# Nanobody binder against RimI from *Ruminococcus*

## The target and its site

The target is the ribosomal protein S18 acetylase RimI from *Ruminococcus*, an enzyme that acetylates the N-terminus of ribosomal protein S18. The chain used here may be one domain of it.

Target sequence: MDITITPVTAENAEIAGRIIYDAWGETYRGLMPDDVLDGRSLERCVGRARENCGNYRLAFADGEAAGTVAVLPQAREFCTHADSGEIVALYVLKRFQRQGVGKALVKAAADALGRDKITLFVLKGNDNAAWFYKAMGFEFTGKELCENGMTDLEMIYFKRKK

The binder is a nanobody, a single antibody domain that reaches its target mainly through three loops, CDR1 to CDR3. Residues are numbered sequentially along each chain as shown, not by an antibody scheme.

Starting binder sequence: EVQLVESGGGLVQAGGSLRLSCAASGRTSSIGAMGWFRQAPGKERTFVARINWRDGNTYYADSVKGRFTISRDNAKNTVYLQMNSLKPEDTAIYYCAAVDSSDRHEINLYWGQGTQVTVSS

Computed backbone of the complex, before any changes:
């Protein structure tokens, strides 16, 4: 299998937005209230990816769009490590999971961020994501943020120094 | 739904100073932080400075530490960048940015149109 990472541009942002929209449905059903999930729109997912396309990367598996990652070079104000980069979203379509796409996206995110530290949040109850990030070397910080009945768990990765 | 308007750019001699302003309007209640990025000709947009809305903490790129100061006027929803000891390598388009922090799992960044800063030797 050939995995390639490409930048998102205004021209291909619809692909990234579609992946995010679909992956939310695959990932969060049963973990979030149905009205939160059903209140999302494909149009908004695409619009966000287009407007901020430089912050996204796409993964293709054998030429098929398989996943996306969205990053911020400076972690948001609620993160424990303010001097870090942030992975805001990373999604791999279910049919492409367990085939190295997620690892390639984490690497692409780390390369795009160029930071010694990378932070992210995992929704409580999303055990597959938590295990994946642990396998990639992320650790829980112990910080939890609760909003709208949903709890997010903070994780941090410290880039290995030579 | 957040609009950002930059001002204060211009031409200045090396060693001089400029003060940039960025006024935010629209739905500003969910802004978690505001800051500045810059883009030099032929290069990618890079981080300059950020101020957090809740705690007021500030963060700077290493290349500007000690020379640039970010601040906020809460009453005006305005962020300022005081740029001192300017160098020719500071020449760039400076972009104001605002981060909507209400959704932890999606990027929601707003950008101004940019203001040119040119530092002559």
């Amino acid at each position: 299998m050939d995995i390639t990472i490409t930048p998102v541009t205004a021209e291909n942002a619809e692909i990234a937005g579609r992946i995010i929209y679909d992956a939310w449905g695959e990932t969060y059903r049963g973990l979030m209230p149905d009205d939160v999930l059903d209140g999302r729109s494909l149009e908004r997912c695409v619009g966000r990816a287009r407007e901020n396309c430089g912050n996204y990367r796409l993964a293709f598996a054998d030429g098929e769009a398989a996943g996306t990652v969205a990053v911020l070079p400076q972690a948001r104000e609620f993160c424990t490590h303010a001097d870090s980069g942030e992975i805001v979203a990373l999604y791999v379509l279910k049919r492409f999971q367990r085939q190295g796409v997620g690892k390639a996206l984490v690497k692409a995110a780390a390369d795009a961020l160029g930071r010694d530290k990378i932070t992210l949040f995992v929704l409580k109850g999303n055990d597959n994501a938590a295990w994946f990030y642990k396998a990639m070397g992320f650790e829980f910080t112990g910080k939890e943020l609760c909003e709208n009945g949903m709890t997010d768990l903070e994780m941090i990765y410290f880039k290995r120094k030579k | 739904e957040v609009q950002l308007v930059e001002s204060g750019g211009g031409l200045v001699q090396a060693g001089g100073s400029l003060r940039l302003s960025c006024a935010a309007s629209g739905r500003t209640s969910s802004i978690g932080a505001m800051g500045w990025f810059r883009q030099a000709p032929g290069k990618e947009r890079t981080f300059v400075a950020r101020i957090n809305w809740r705690d007021g903490n500030t963060y700077y790129a290493d290349s500007v530490k000690g020379r640039f100061t970010i601040s906020r006027d809460n009453a005006k929803n305005t962020v300022y960048l005081q740029m001192n000891s300017l160098k020719p390598e500071d020449t760039a388009i400076y972009y104001c940015a605002a981060v909507d922090s209400s959704d932890r799992h999606e990027i929601n960044l707003y950008w101004g149109q940019g203001t040119q800063v040119t530092v002559s030797s």

Structures and binding effects alike are predicted from computer-generated models of the interface; nothing here is measured.

The site on the target is mixed. Helices contribute Trp24, Arg48 and Asn52. Strands contribute the nonpolar Leu72, Val88 and Leu145 and the acidic Glu147 and Asp152. Loops add Gln74, Arg76, Glu77, Phe78 and Ala82. In the starting model, the binder's CDR3 covers the helices and strands, while CDR2 and nearby framework lie over the Gln74 to Ala82 stretch. Each mutant below is built on the baseline, meaning the best design so far.

## The CDR3 tip and the outer loops

The first mutant carries one change in CDR3, R104D. The complex between the target and the R104D variant is predicted to bind far less tightly than the baseline, which stays as it is. In the baseline, the binder's Arg104 forms salt bridges with the target's Glu147 and Asp152 and lies against Phe78 and Leu145. The mutant gives no reliable model of the new contacts. A likely reason is charge: aspartate is negative and would repel the acidic pair that arginine attracts.

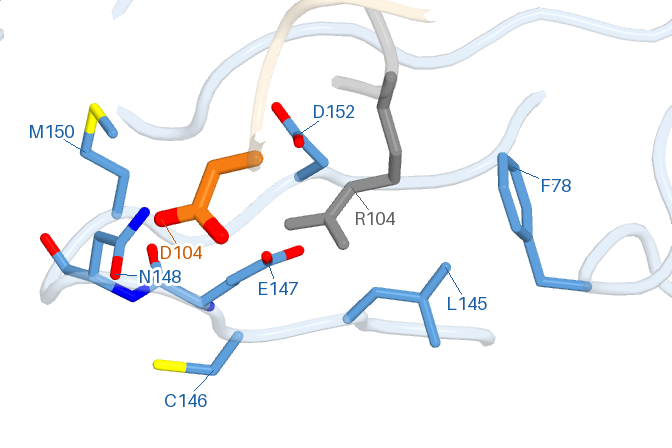
R104D on the binder, laid onto the earlier design's pose, near target residues Phe78, Leu145, Glu147 and Asp152; old side chain gray, new one orange, target residues blue. Dashes in these pictures mark polar contacts in a single prediction; only those that persist from model to model count as bonds in the text.

The next mutant combines G32L in CDR1 with Y59M in CDR2. Due to G32L and Y59M, the interaction is predicted to be undermined, and the baseline is kept. Gly32 only grazes the target's Glu77, while Tyr59 rests on Ala82. Neither new side chain can be placed with confidence, so the contacts don't explain the loss, and the two changes can't be told apart.

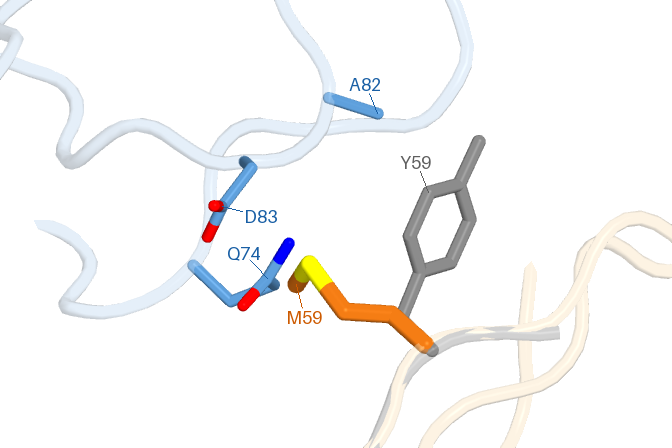
Y59M on the binder, laid onto the earlier design's pose, near target residues Gln74, Ala82 and Asp83.

Another pair joins A33S in CDR1 to H105K in CDR3. Introducing A33S and H105K is predicted to raise binding to the target, and both changes enter the baseline. Residue 33 makes only slight contact with Glu77 before and after. At 105, histidine's hydrogen bond to Asp152 gives way to a lysine salt bridge with the same residue, and the longer side chain also reaches Tyr28 and Met32. Lysine's positive charge plausibly suits Asp152, though the pair was only tested together.

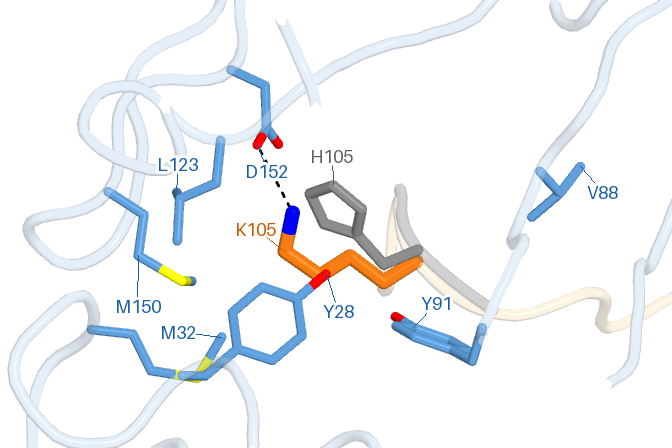
H105K on the binder, near target residues Tyr28, Met32 and Asp152.

## The middle of CDR3 and the Glu77 loop

The next mutant has a single change in CDR3, I107P. I107P on the binder: predicted binding is far up versus the baseline, and proline is carried forward. Ile107 touches a broad patch including Asn52, Asn55, Val71, Leu72 and Val88. Pro107 covers less, keeping Leu72 and Val88 and adding Arg76. Nearby, Glu106 gains a backbone hydrogen bond to Arg48, and Asn108 gains a hydrogen bond to Asn52. Proline's rigidity may help hold the loop in a suitable shape, since the direct contacts at 107 shrink rather than grow.

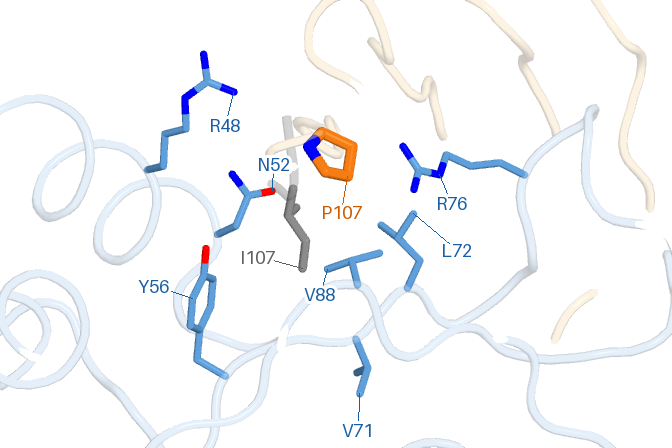
I107P on the binder, near target residues Asn52, Val71, Leu72, Arg76 and Val88.

Next comes S101I, also in CDR3. Applied to the baseline, S101I is predicted to disfavor binding strongly, so serine stays. In the baseline, Ser101 has only light contact with the target's Arg76, and the isoleucine has no dependable modelled position. A bulky, nonpolar side chain is probably a poor neighbor for a charged arginine.

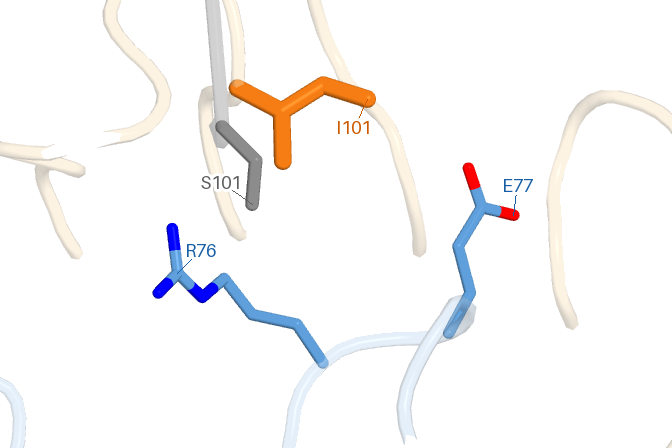
S101I on the binder, near target residues Arg76 and Glu77.

In CDR2, the change is N52S. The complex between the target and the N52S variant is predicted to bind more tightly than the baseline, and serine is carried forward. Residue 52 rests against the target's Glu77 both before and after. Around it, Arg50 gives up a hydrogen bond to the backbone of Ala75 and settles on Glu77, while Tyr59 now also meets Gln74. The smaller serine may leave its neighbors more room, but the contacts don't settle the point.

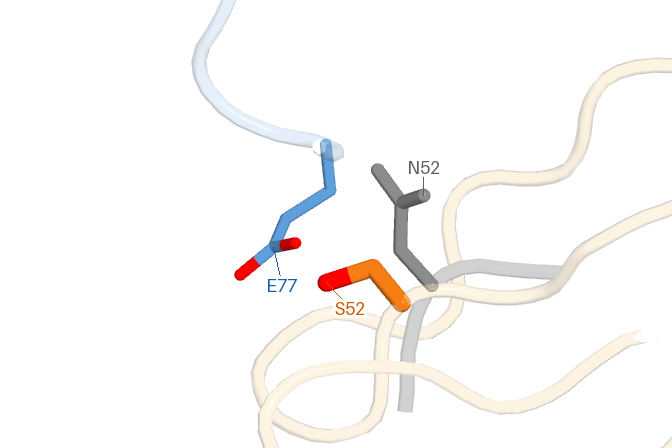
N52S on the binder, near target residue Glu77.

The following mutant pairs Y59N in CDR2 with R104S in CDR3. Due to Y59N and R104S, the interaction is predicted to be undermined, and the baseline is unchanged. Tyr59 spans Gln74, Ala82 and Asp83; Asn59 keeps only Asp83. Ser104 retains the backbone hydrogen bond to Arg76 but loses the salt bridges with Glu147 and Asp152 and the contact with Phe78 and Leu145. Losing a positive charge beside two acids is a plausible cost, but the pair doesn't show how much each change contributes.

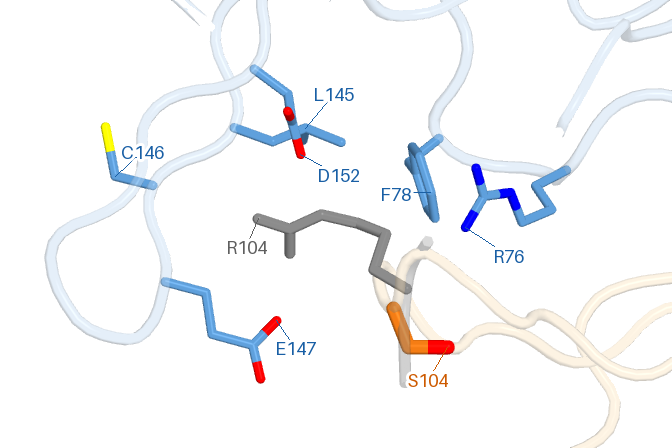
R104S on the binder, near target residues Arg76, Phe78, Leu145, Glu147 and Asp152.

Position 59 is then changed alone, with Y59F. Introducing Y59F is predicted to leave binding to the target about the same, and the baseline keeps tyrosine. Phenylalanine lies over the same three target residues, Gln74, Ala82 and Asp83. The two side chains differ only by a hydroxyl, which seems to matter little here.

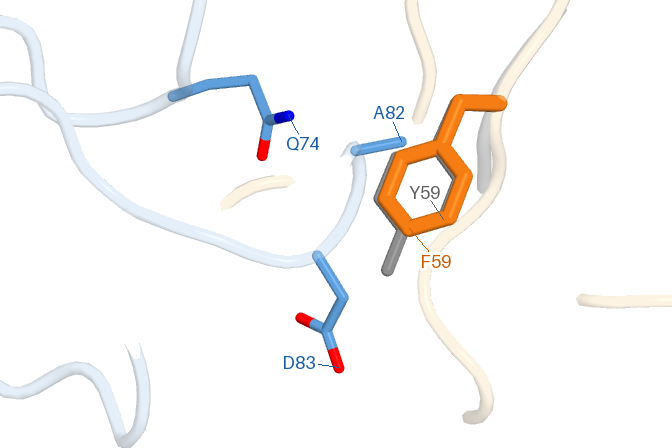
Y59F on the binder, near target residues Gln74, Ala82 and Asp83.

Two further CDR2 changes arrive together, R50H and R54K. R50H and R54K on the binder: predicted binding is far down versus the baseline, which stands. Arg50 sits against the target's Glu77, whereas His50 moves to Gln74. Arg54 makes only marginal contact with Glu77, and Lys54 makes none that lasts. Ser52 also loses Glu77. Weaker charge attraction to Glu77 may contribute, but the two changes can't be separated.

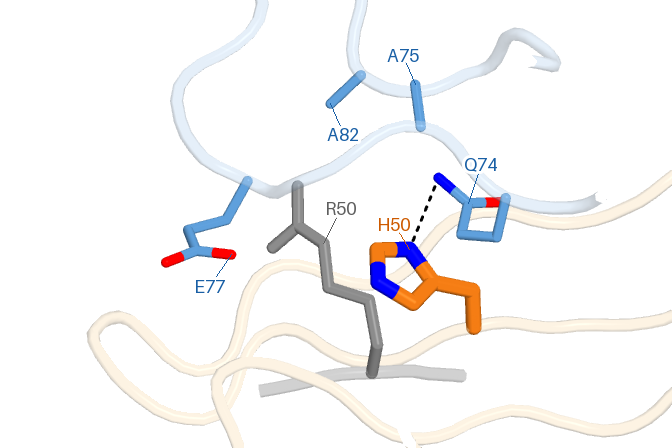
R50H on the binder, near target residues Gln74, Ala75, Glu77 and Ala82.

## CDR3 between the Arg48 helix and Arg76

The change here is E106L, in CDR3. Applied to the baseline, E106L is predicted to favor binding, and leucine is carried forward. Glu106 forms salt bridges with the target's Arg40 and Arg48 and touches Trp24. Leu106 gives these charge pairs up, lies against Arg44, Cys45 and Arg48, and keeps the backbone hydrogen bond to Arg48. Asn108 gains a hydrogen bond to Glu51. Nonpolar contact with Cys45 and the carbon chains of the arginines may make up for the lost charges.

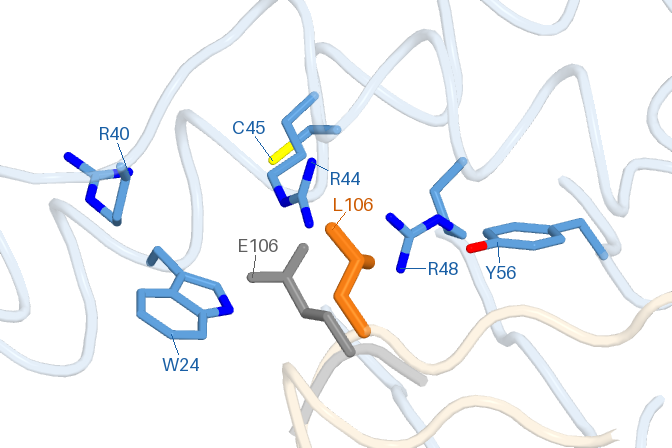
E106L on the binder, near target residues Trp24, Arg40, Arg44, Cys45 and Arg48.

Position 107 returns with P107I. The complex between the target and the P107I variant is predicted to bind far less tightly than the baseline, so proline stays. Pro107 touches Leu72, Arg76 and Val88; the isoleucine's contacts can't be modelled reliably. Losing proline's rigidity is a plausible cause, in line with the earlier change in the opposite direction.

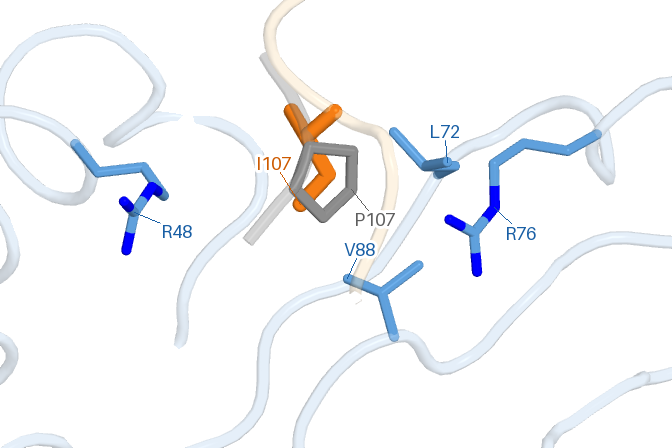
P107I on the binder, near target residues Arg48, Leu72, Arg76 and Val88.

Position 101 is tried again, with S101M. Due to S101M, the interaction is predicted to be badly undermined, and serine is retained. Ser101 now hydrogen-bonds to Arg76. Met101 replaces that bond with contact on Arg76 and Phe78, while Arg104 lets go of Phe78 and Leu145. Methionine is larger and can't replace serine's polar hydroxyl, which probably hurts beside Arg76.

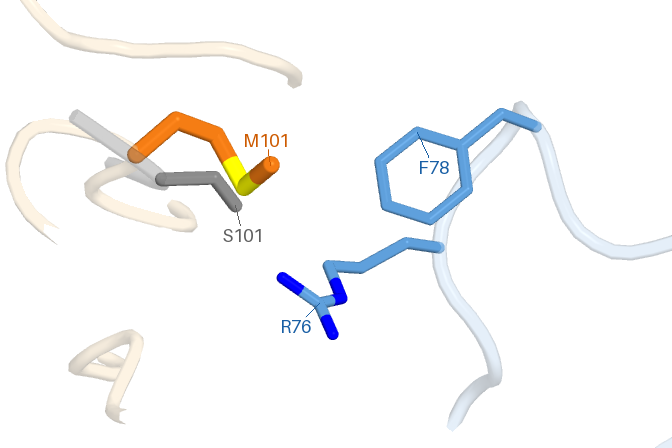
S101M on the binder, near target residues Arg76 and Phe78.

One position past Pro107, the change is N108F. Introducing N108F is predicted to lower binding to the target greatly, and the baseline keeps asparagine. Asn108 hydrogen-bonds to Glu51 and Asn52 and lies against Arg48. Phe108 has no stable contact, and the whole binder is modelled in a different pose. A large aromatic ring that can't replace those hydrogen bonds likely fits poorly here.

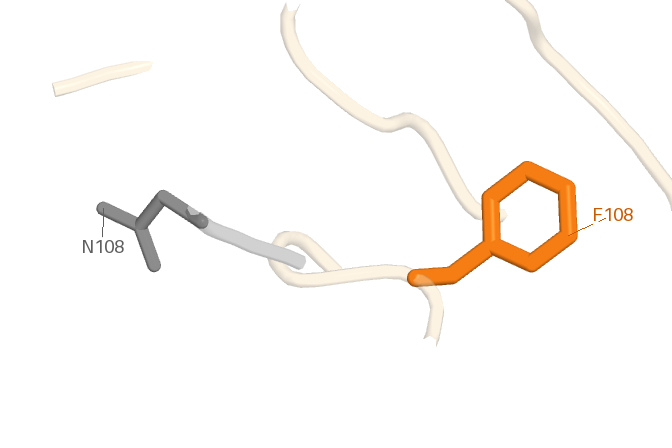
N108F on the binder, with the old binder laid onto the new pose; no target residue is close enough to be drawn.

## CDR3 and the acidic strands

Position 104 is now changed alone, with R104N. R104N on the binder: predicted binding is far down versus the baseline, which keeps arginine. Asn104 holds the backbone hydrogen bond to Arg76 and makes a hydrogen bond to Glu147, but loses both salt bridges and the contact with Phe78 and Leu145. A neutral, shorter side chain probably can't satisfy the two acids as arginine does.

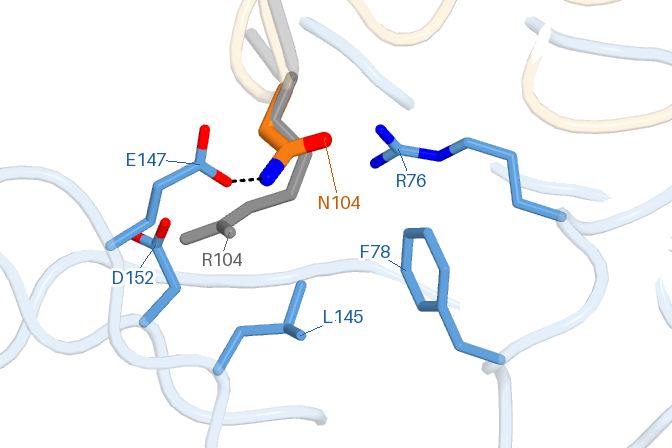
R104N on the binder, near target residues Arg76, Phe78, Leu145, Glu147 and Asp152.

Next to it, the change is K105V. Applied to the baseline, K105V is predicted to disfavor binding strongly, and lysine stays. Lys105 lies against Trp24 and forms a salt bridge with Asp152. Val105 keeps Trp24 but has no charge to offer Asp152, a likely reason for the loss. Ser101 also loses its hydrogen bond to Arg76.

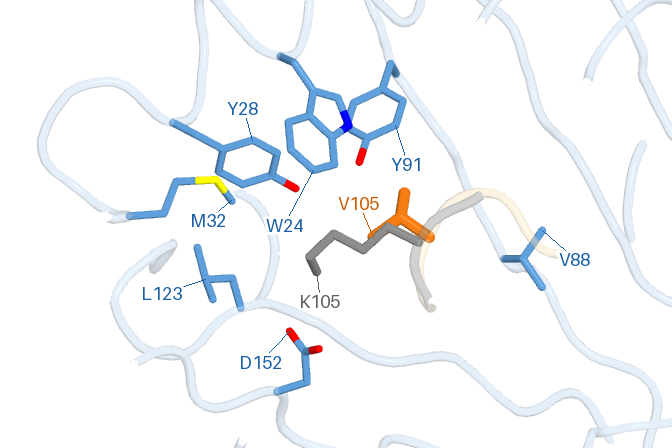
K105V on the binder, near target residues Trp24, Tyr28, Met32 and Asp152.

## The final design

The best design is the baseline that includes E106L. It carries A33S, N52S, H105K, E106L and I107P, and is predicted to bind far better than the start, with a confidently modelled interface.

Final binder sequence: EVQLVESGGGLVQAGGSLRLSCAASGRTSSIGSMGWFRQAPGKERTFVARISWRDGNTYYADSVKGRFTISRDNAKNTVYLQMNSLKPEDTAIYYCAAVDSSDRKLPNLYWGQGTQVTVSS

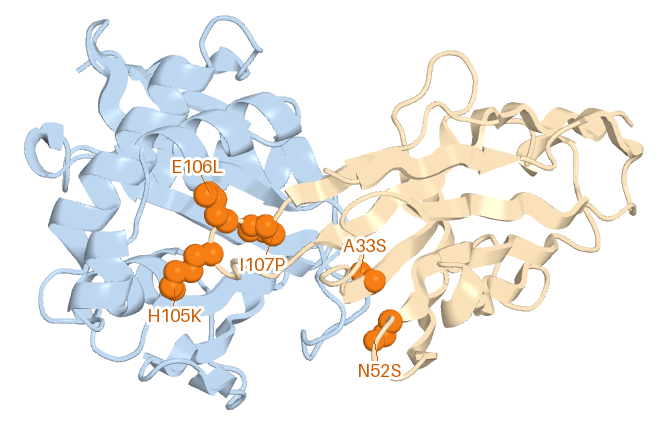
The whole final complex, target pale blue and binder pale orange, with the side chains that differ from the start as orange spheres.

## What this target wants from a binder

The predictions favor a CDR3 that carries most of the interface. Position 104 wants arginine, facing Glu147 and Asp152: aspartate and asparagine each fare far worse, and serine does worse alongside a second change. Position 105 favors lysine opposite Asp152; valine is a poor substitute.

Position 107 favors proline over isoleucine, tested in both directions. Position 101 wants a small polar side chain beside Arg76, not isoleucine or methionine. Position 108 favors asparagine, which bonds with Glu51 and Asn52, over a bulky phenylalanine. Position 106 does better with leucine than glutamate, even though Arg48 is close by, so matching charges isn't always the best choice.

In CDR2, serine is favored over asparagine at 52, and an aromatic ring serves well at 59, with or without the hydroxyl. Arginine at 50 looks worth keeping near Glu77, though its replacement was tested only alongside R54K. The value of serine at 33 is likewise open, since it came with H105K.

Above all, avoid removing positive charge opposite Glu147 and Asp152, or placing bulky, nonpolar side chains at 101 and 108.